Reading the interface of a minibinder against a TrmB family regulator

The binder covers a mixed surface on its target, a TrmB family transcriptional regulator from Candidatus Thermoplasmatota. Helices there offer charged, polar and aromatic side chains, and the neighbouring strands add more aromatic rings. Nothing here is measured in a laboratory: every structure and every outcome is a computed prediction.

Target sequence: MTLFKPYEMMDCDDLMKCVFNLNDLDINVYMILAKIGETRVEKLSELLGREKSTIYRSLQKLVSCGICIKKSNNIETGGYFYTYIPLSKDKVKKKLEECIENWYKCLKKKIREFKL

Starting binder, 93 residues: MKFTPKEKEVLEFILELLDAFDKSDDDYELYDKIEGFKAISLKAIKNGDVNPDFKAIYESIDEDDYPNLANASVEELDEIYDLLDEYKKELKQ

Backbone model:
Amino acid sequence: MTLFKPYEMMDCDDLMKCVFNLNDLDINVYMILAKIGETRVEKLSELLGREKSTIYRSLQKLVSCGICIKKSNNIETGGYFYTYIPLSKDKVKKKLEECIENWYKCLKKKIREFKL
Amino acid sequence: MKFTPKEKEVLEFILELLDAFDKSDDDYELYDKIEGFKAISLKAIKNGDVNPDFKAIYESIDEDDYPNLANASVEELDEIYDLLDEYKKELKQ
């Protein structure tokens, strides 16, 4: 998997895919979640026309990379349900900047260690 | 792509579980149990194991065990999802 494309003009989607290891569906899930706010997987499944299990896969990835928060909500009669809260676009941009800085430092170090 | 018989068995079972989940309404406990099972089954396959009874393993998972089981890494979960996608393509041929 290519983590970076130095010869192409990267758009926001390309940057998020590269930095966070996300696919097109994952990006679409985040973008809708960022627009509508805290919601449940059932609503995202309806809006995107995809199976709940597929949307859950994307949400797990978003939570894992820290651009979405999974919230547990207790039901008075017992049980629970999850809602998902998007990290704001400004905070996602800051996270991207931090990841790129770490990549830069790592790549520079690897280049210096490269022997011919 | 070739799958071992055990890989086919567990992937078929996971597909059945996901189909049941997709047809259910608001069954978050079922999904959490399936996620725990994916983590256990992937480890069993990687360990080159004795012939595990995946259905028995699934039935033994308690909701109280999920916090440790559902913390599988993103890389581990992506791995089994990639295997599922490959297997689905094979079934349609």

Each design is compared with the reference, the best binder so far. Mutations are always in the binder, and the residues they contact belong to the target.

1. Problem: In helix 2, D32 hydrogen-bonds to the target's Y80 and Y82, and E35 to its Q60. Are D32F and E35F likely to make the binder stickier? Solution: No, likely less sticky. No reliable binding arrangement emerges. Phenylalanine side chains cannot make these hydrogen bonds, which may explain the loss, though the mutations cannot be judged separately.

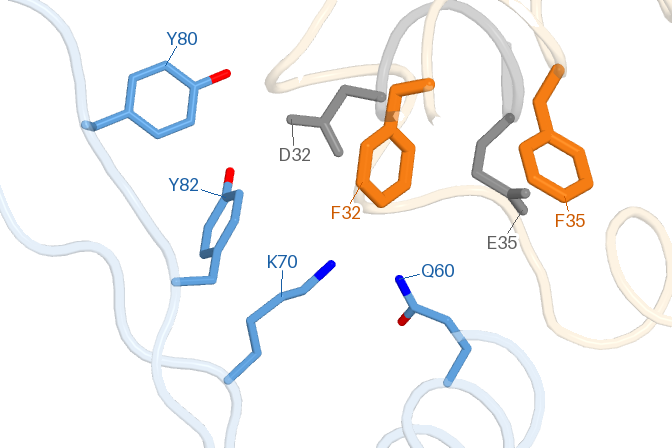
D32F and E35F near Q60, Y80 and Y82, with old side chains gray, new ones orange and target residues blue. These views use one predicted model apiece and draw its polar contacts as dashes; only those that persist from model to model count as bonds in the text.

2. Problem: Y31 in helix 2 rests against the target's S53 and Y56, while E76 in helix 4 has no lasting contact. Good or bad for predicted binding: Y31M with E76D? Solution: Good, and this becomes the reference. M31 keeps the Y56 contact, and D76 stays off the target. The binder's L18 now reaches S53 and its E35 reaches Y56, although F21 leaves Y56. Flexible methionine may let its neighbours settle better, but neither mutation is tested alone.

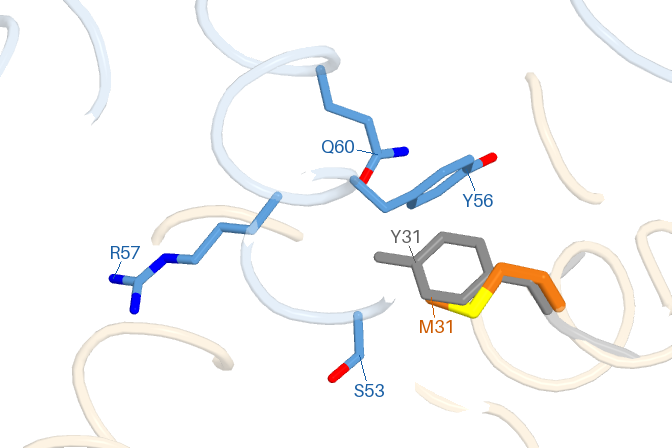
Y31M beside the target's S53 and Y56.

3. Problem: Loop residue D26 forms a salt bridge with the target's R40 and lies near E42; Y81 in helix 4 leans on R57. Would D26W and Y81F strengthen the modelled grip? Solution: No, they weaken it greatly, and the binder cannot be placed with confidence. Tryptophan may be too bulky for this loop, though the lost Y81 hydroxyl could also contribute.

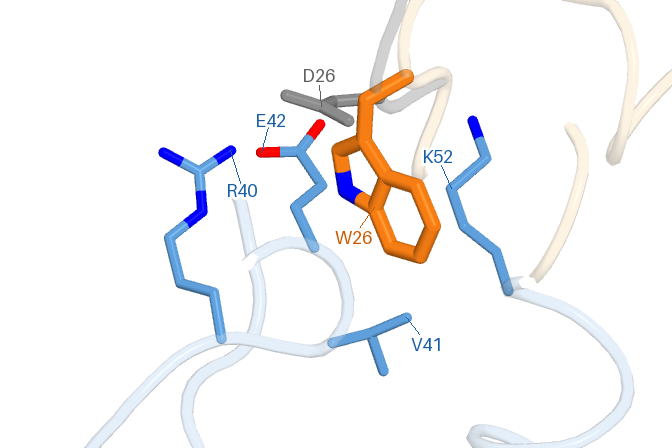
D26W among the target's R40, V41, E42 and K52.

4. Problem: Y28 in helix 2 touches the target's V41, Y80, F81 and Y82 and hydrogen-bonds to E42. True or false: Y28D is predicted to favor binding. Solution: True, and we carry it forward. D28 forms a salt bridge with R40 and a hydrogen bond to the Y82 backbone, while still touching F81 and Y82. The binder's E29 also gains a bond to the Y80 backbone. A short carboxylate seems to suit this spot better than a ring, pairing with both a positive charge and a backbone amide.

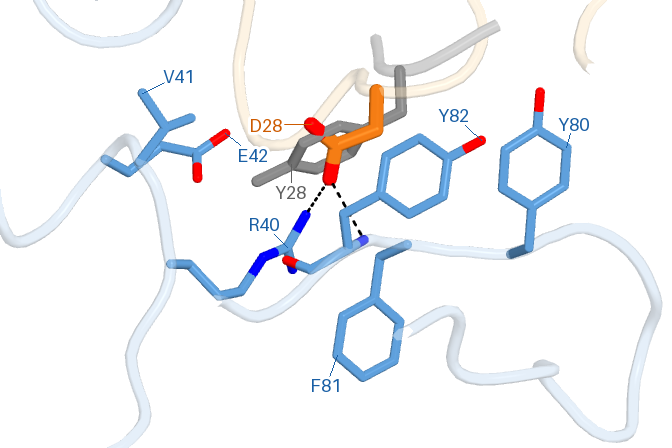
Y28D with the target's R40, E42, F81 and Y82.

5. Problem: D22 in helix 1 hydrogen-bonds to the target's S53 and the backbone of K52 and S53. D28 pairs with R40, and E35 touches Y56. Are D22E, D28Y and E35K likely to make the binder stickier? Solution: No, likely far less sticky, with no dependable model of the complex. Restoring tyrosine undoes the preceding gain. A longer acid at 22 and a reversed charge at 35 may add to the damage.

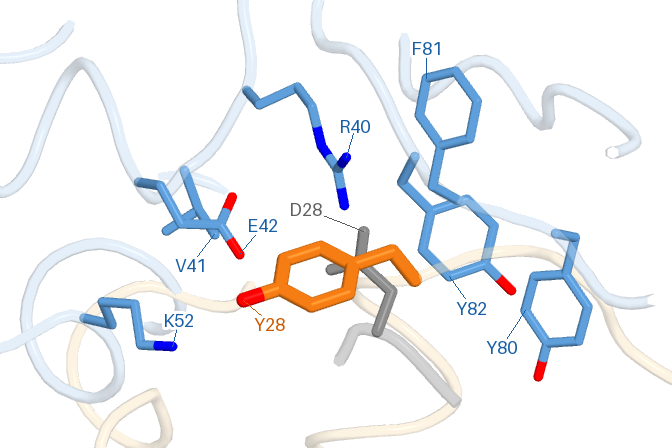
D28Y overlaid on the earlier pose, near the target's R40, F81 and Y82.

6. Problem: Loop residue S24 hydrogen-bonds to the target's K52 through both backbone and side chain. Good or bad for predicted binding: S24Y? Solution: Very bad, and the binder finds no convincing position. This mutation stands alone, so the effect belongs to position 24. A large ring probably crowds a turn where serine fits.

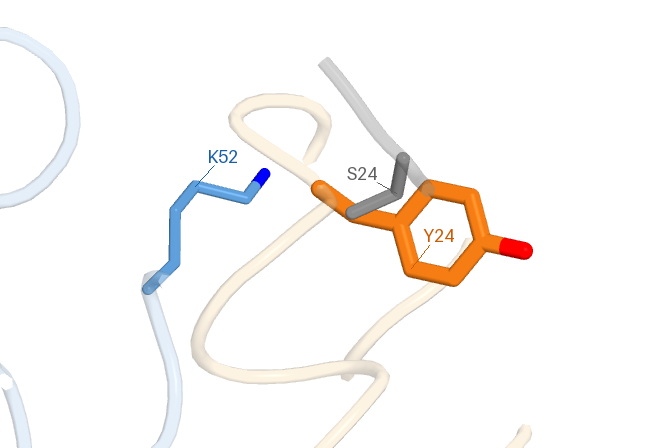
S24Y overlaid on the earlier pose, beside the target's K52.

7. Problem: D22 bonds to the target's K52 and S53, and D32 to its Y80 and Y82. Would D22Y and D32E strengthen the modelled grip? Solution: No, they weaken it sharply, leaving the docking uncertain. Hydrogen bonds depend on distance and angle, so even glutamate, which keeps the charge, may overshoot. The tyrosine could equally be responsible.

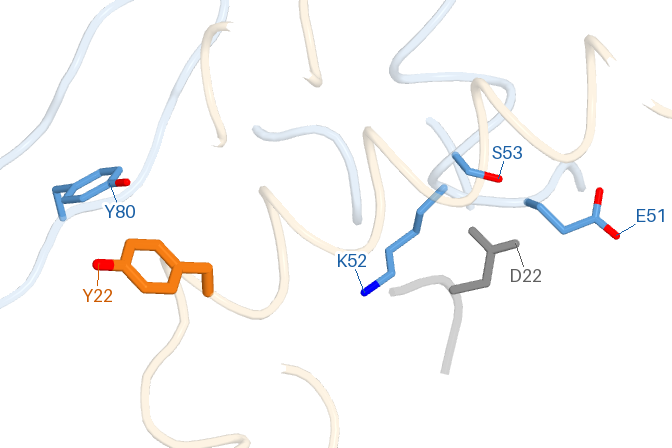
D22Y overlaid on the earlier pose, near the target's E51, K52 and S53.

8. Problem: E35 lies against the target's Y56, and Y81 against R57. True or false: E35Y with Y81F is predicted to favor binding. Solution: False; the pair is expected to disfavor it. Both new rings keep the same partners, while the binder's S24 loses its side-chain bond to K52. These small changes do not clearly explain the decline.

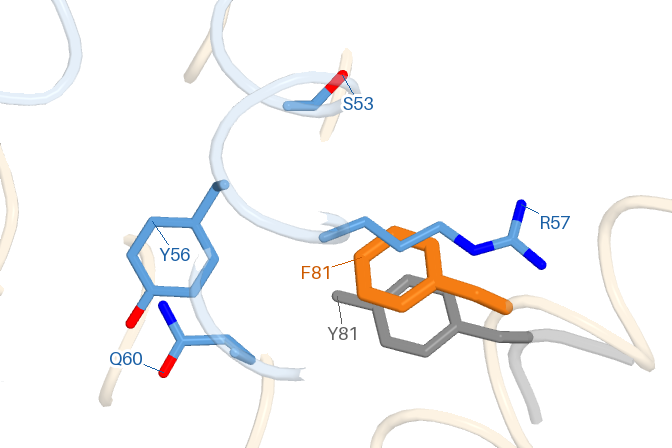
Y81F near the target's Y56 and R57.

9. Problem: P67 in helix 4 sits against the target's Y80. Is P67I likely to make the binder stickier? Solution: No, likely much less sticky, and no trustworthy complex appears. Isoleucine could in principle lie against a tyrosine ring too, so the contacts leave this result unexplained.

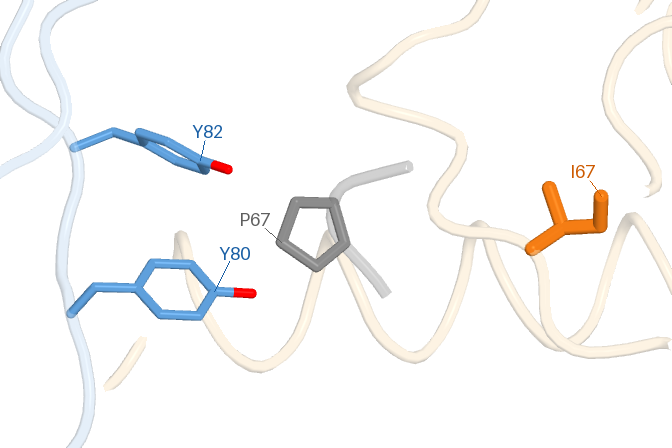
P67I overlaid on the earlier pose, near the target's Y80 and Y82.

10. Problem: K38 in helix 2 has no regular partner, and P67 touches the target's Y80. Good or bad for predicted binding: K38M with P67R? Solution: Good, giving a new reference. R67 keeps the Y80 contact, M38 stays clear of the target, and the binder's F21 returns to Y56. Arginine can lie along an aromatic ring, which may help, but credit goes to the pair.

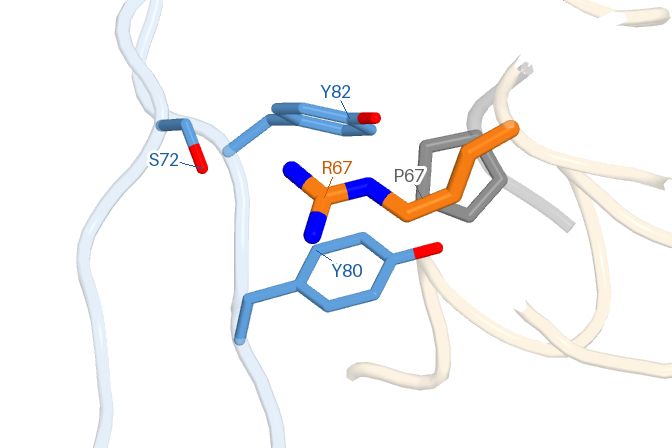
P67R beside the target's S72, Y80 and Y82.

11. Problem: L18 in helix 1 touches the target's S53, while D26 and D28 both form salt bridges with R40. Would L18M, D26Q and D28Q strengthen the modelled grip? Solution: No, they weaken it greatly. M18 still meets S53, and the Q26 backbone bonds to K52. Q28 touches Y82 but loses the bond to its backbone. The binder's D27 takes over R40, apparently without replacing what D28 supplies.

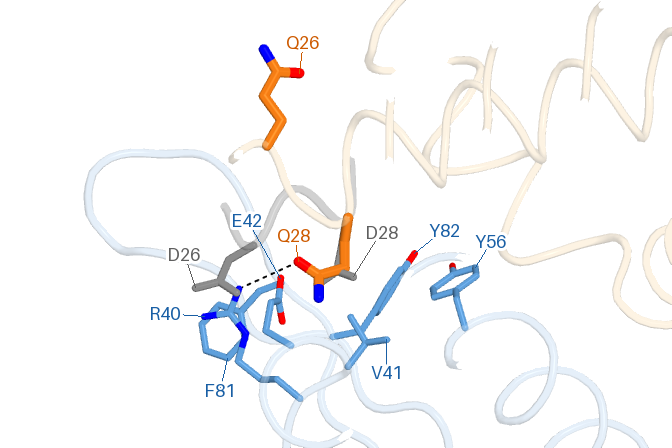
D28Q and D26Q near the target's R40, E42 and Y82.

12. Problem: L18 contacts the target's S53. In helix 4, E63 grazes Y80 and D85 forms a salt bridge with R57. True or false: L18A, E63A and D85T together are predicted to favor binding. Solution: False; they are expected to disfavor it. A18 only brushes S53 and T85 loses R57, although the A63 backbone bonds to Y80. The missing charge pair is a plausible cost, but it is not isolated.

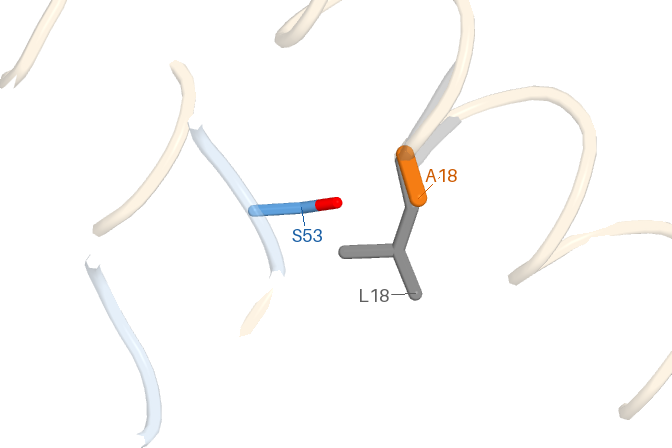
L18A beside the target's S53.

13. Problem: D26 pairs with the target's R40 but also sits near the negative E42. Is D26V likely to make the binder stickier? Solution: No, likely unchanged, so the reference stays. V26 nestles against V41, E42 and K52. New packing and relief from repulsion may offset the lost salt bridge.

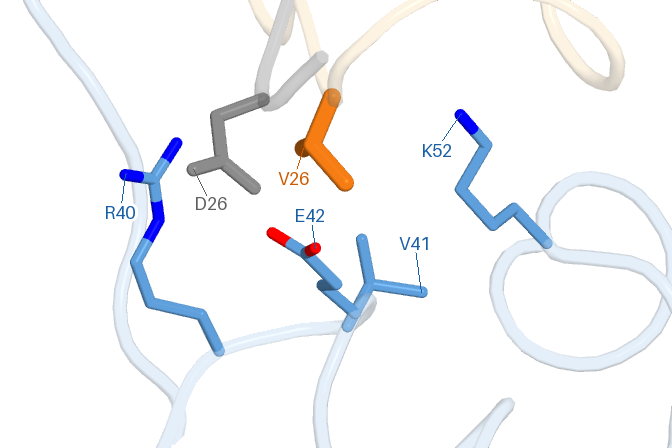
D26V among the target's R40, V41, E42 and K52.

14. Problem: D26 still lies by the target's R40 and E42. In helix 4, L77 has no stable contact and D78 grazes K61. Good or bad for predicted binding: D26A, L77I and D78L? Solution: Good, and all three are carried forward. The A26 backbone bonds to K52, I77 brushes Q60, and L78 lies against K61. The binder's D28 also gains a bond to Y56. A small loop residue may allow a closer fit while leucine covers the lysine's hydrocarbon stem, but their shares are unknown.

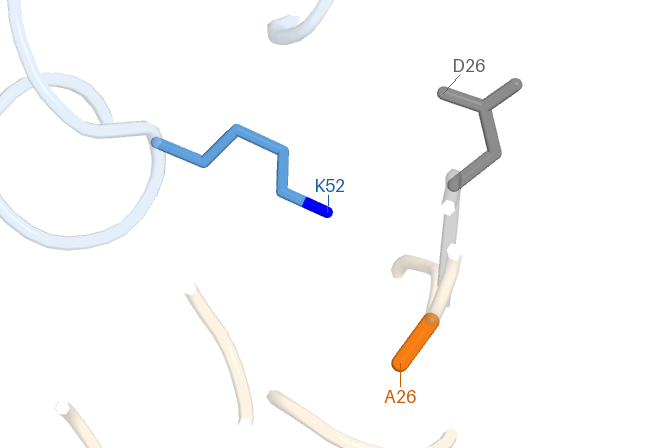
D26A beside the target's K52, with the old binder overlaid on the new pose.

15. Problem: F21 in helix 1 covers the target's K52, S53 and Y56. R67 touches Y80 and now hydrogen-bonds to S72 and N74. Would F21Q and R67V strengthen the modelled grip? Solution: No, it stays roughly where it was, and we keep the reference. Q21 only skims K52 and Y56, and V67 retains just Y80. The binder's L18 regains S53, perhaps compensating. Neither original side chain appears indispensable.

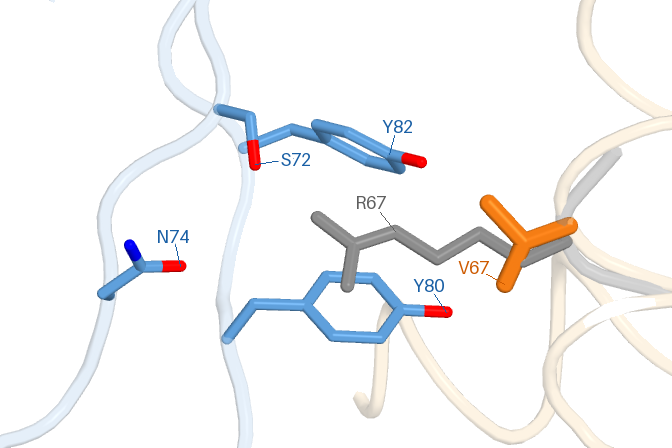
R67V near the target's S72, N74 and Y80.

16. Problem: D22 bonds to the target's K52 and S53, L78 touches K61, and Y81 touches R57. True or false: D22W, L78F and Y81E together are predicted to favor binding. Solution: False; they are expected to disfavor it. F78 spreads across Q60, K61 and S64, and E81 forms a salt bridge with R57. W22 covers K52, S53 and Y56 without hydrogen bonds, while the binder's F21 leaves K52 and Y56. The lost bonds may outweigh the added contact.

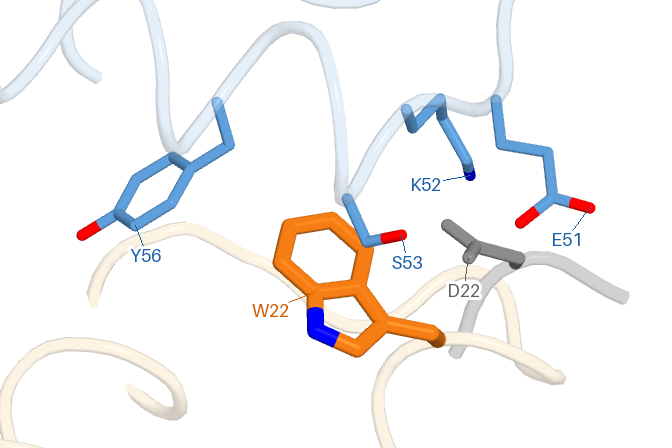
D22W among the target's E51, K52, S53 and Y56.

17. Problem: The A26 backbone bonds to the target's K52, loop residue D62 has no lasting partner, and V74 in helix 4 touches Q60. Are A26P, D62S and V74G likely to make the binder stickier? Solution: No, likely unchanged, and the reference stands. P26 touches E42, S62 stays free, and G74 grazes Q60 and S64. The backbones of the binder's F21 and D22 pick up K52, possibly covering the loss.

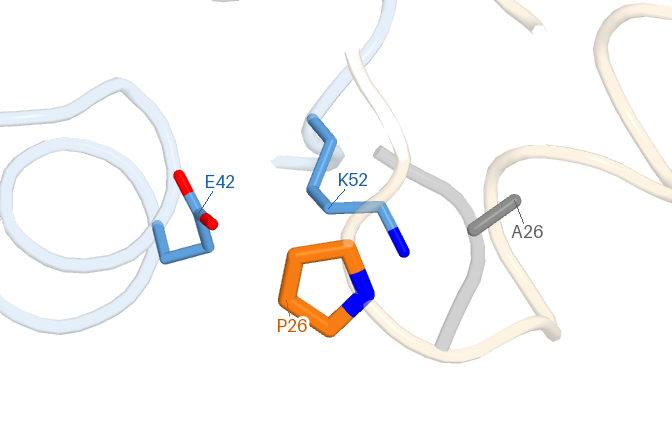
A26P near the target's E42 and K52, with the old binder overlaid on the new pose.

18. Problem: D22 bonds to the target's K52 and S53. D28 pairs with R40 and hydrogen-bonds to Y56 and the Y82 backbone. Good or bad for predicted binding: D22S with D28E? Solution: Very bad. S22 keeps the S53 bonds but loses the K52 backbone. E28 keeps the salt bridge but loses the bonds to Y56 and Y82. Charge alone seems insufficient at 28, although position 22 may share the blame.

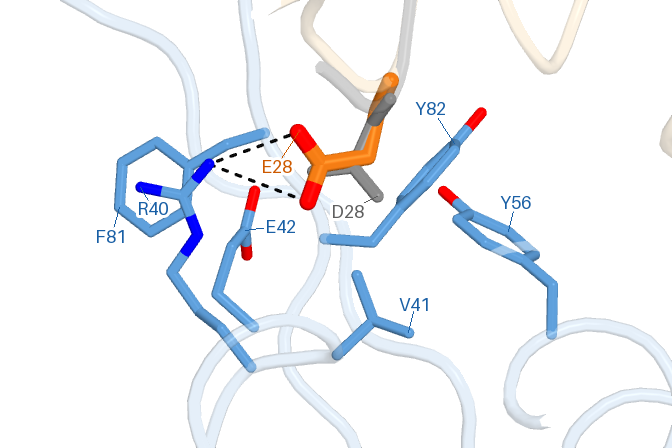
D28E near the target's R40, Y56, F81 and Y82.

The best binder is design 14, which has a confidently modelled interface and is predicted to bind far better than the start. It carries D26A, Y28D, Y31M, K38M, P67R, E76D, L77I and D78L.

Final sequence: MKFTPKEKEVLEFILELLDAFDKSDADDELMDKIEGFMAISLKAIKNGDVNPDFKAIYESIDEDDYRNLANASVEDILEIYDLLDEYKKELKQ

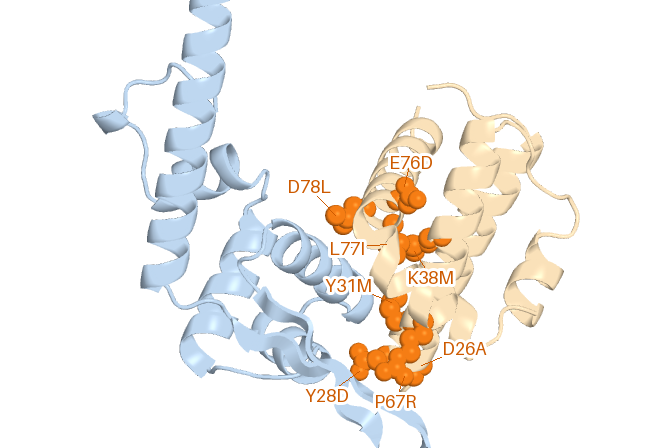
The final complex, with the target pale blue, the binder pale orange and side chains that differ from the start as orange spheres.

What does this target want? The predictions favor short acids that make well-placed hydrogen bonds: binder D28 for the target's R40, Y56 and Y82, D22 for K52 and S53, and D32 for Y80 and Y82. The evidence is clearest at 28, since 22 and 32 change only alongside other positions. The loop does best with serine at 24 and a compact residue at 26, which need not be charged.

Around these anchors, the favored binder lays M31 against the target's Y56, L78 against K61 and R67 against Y80, with E35 bonding to Q60 and Y81, D82 and D85 meeting R57. The predictions argue against large rings at 24 and 28 and isoleucine at 67. They also suggest caution with rings at 22, 26, 32 and 35, and with lengthening an anchoring aspartate to glutamate.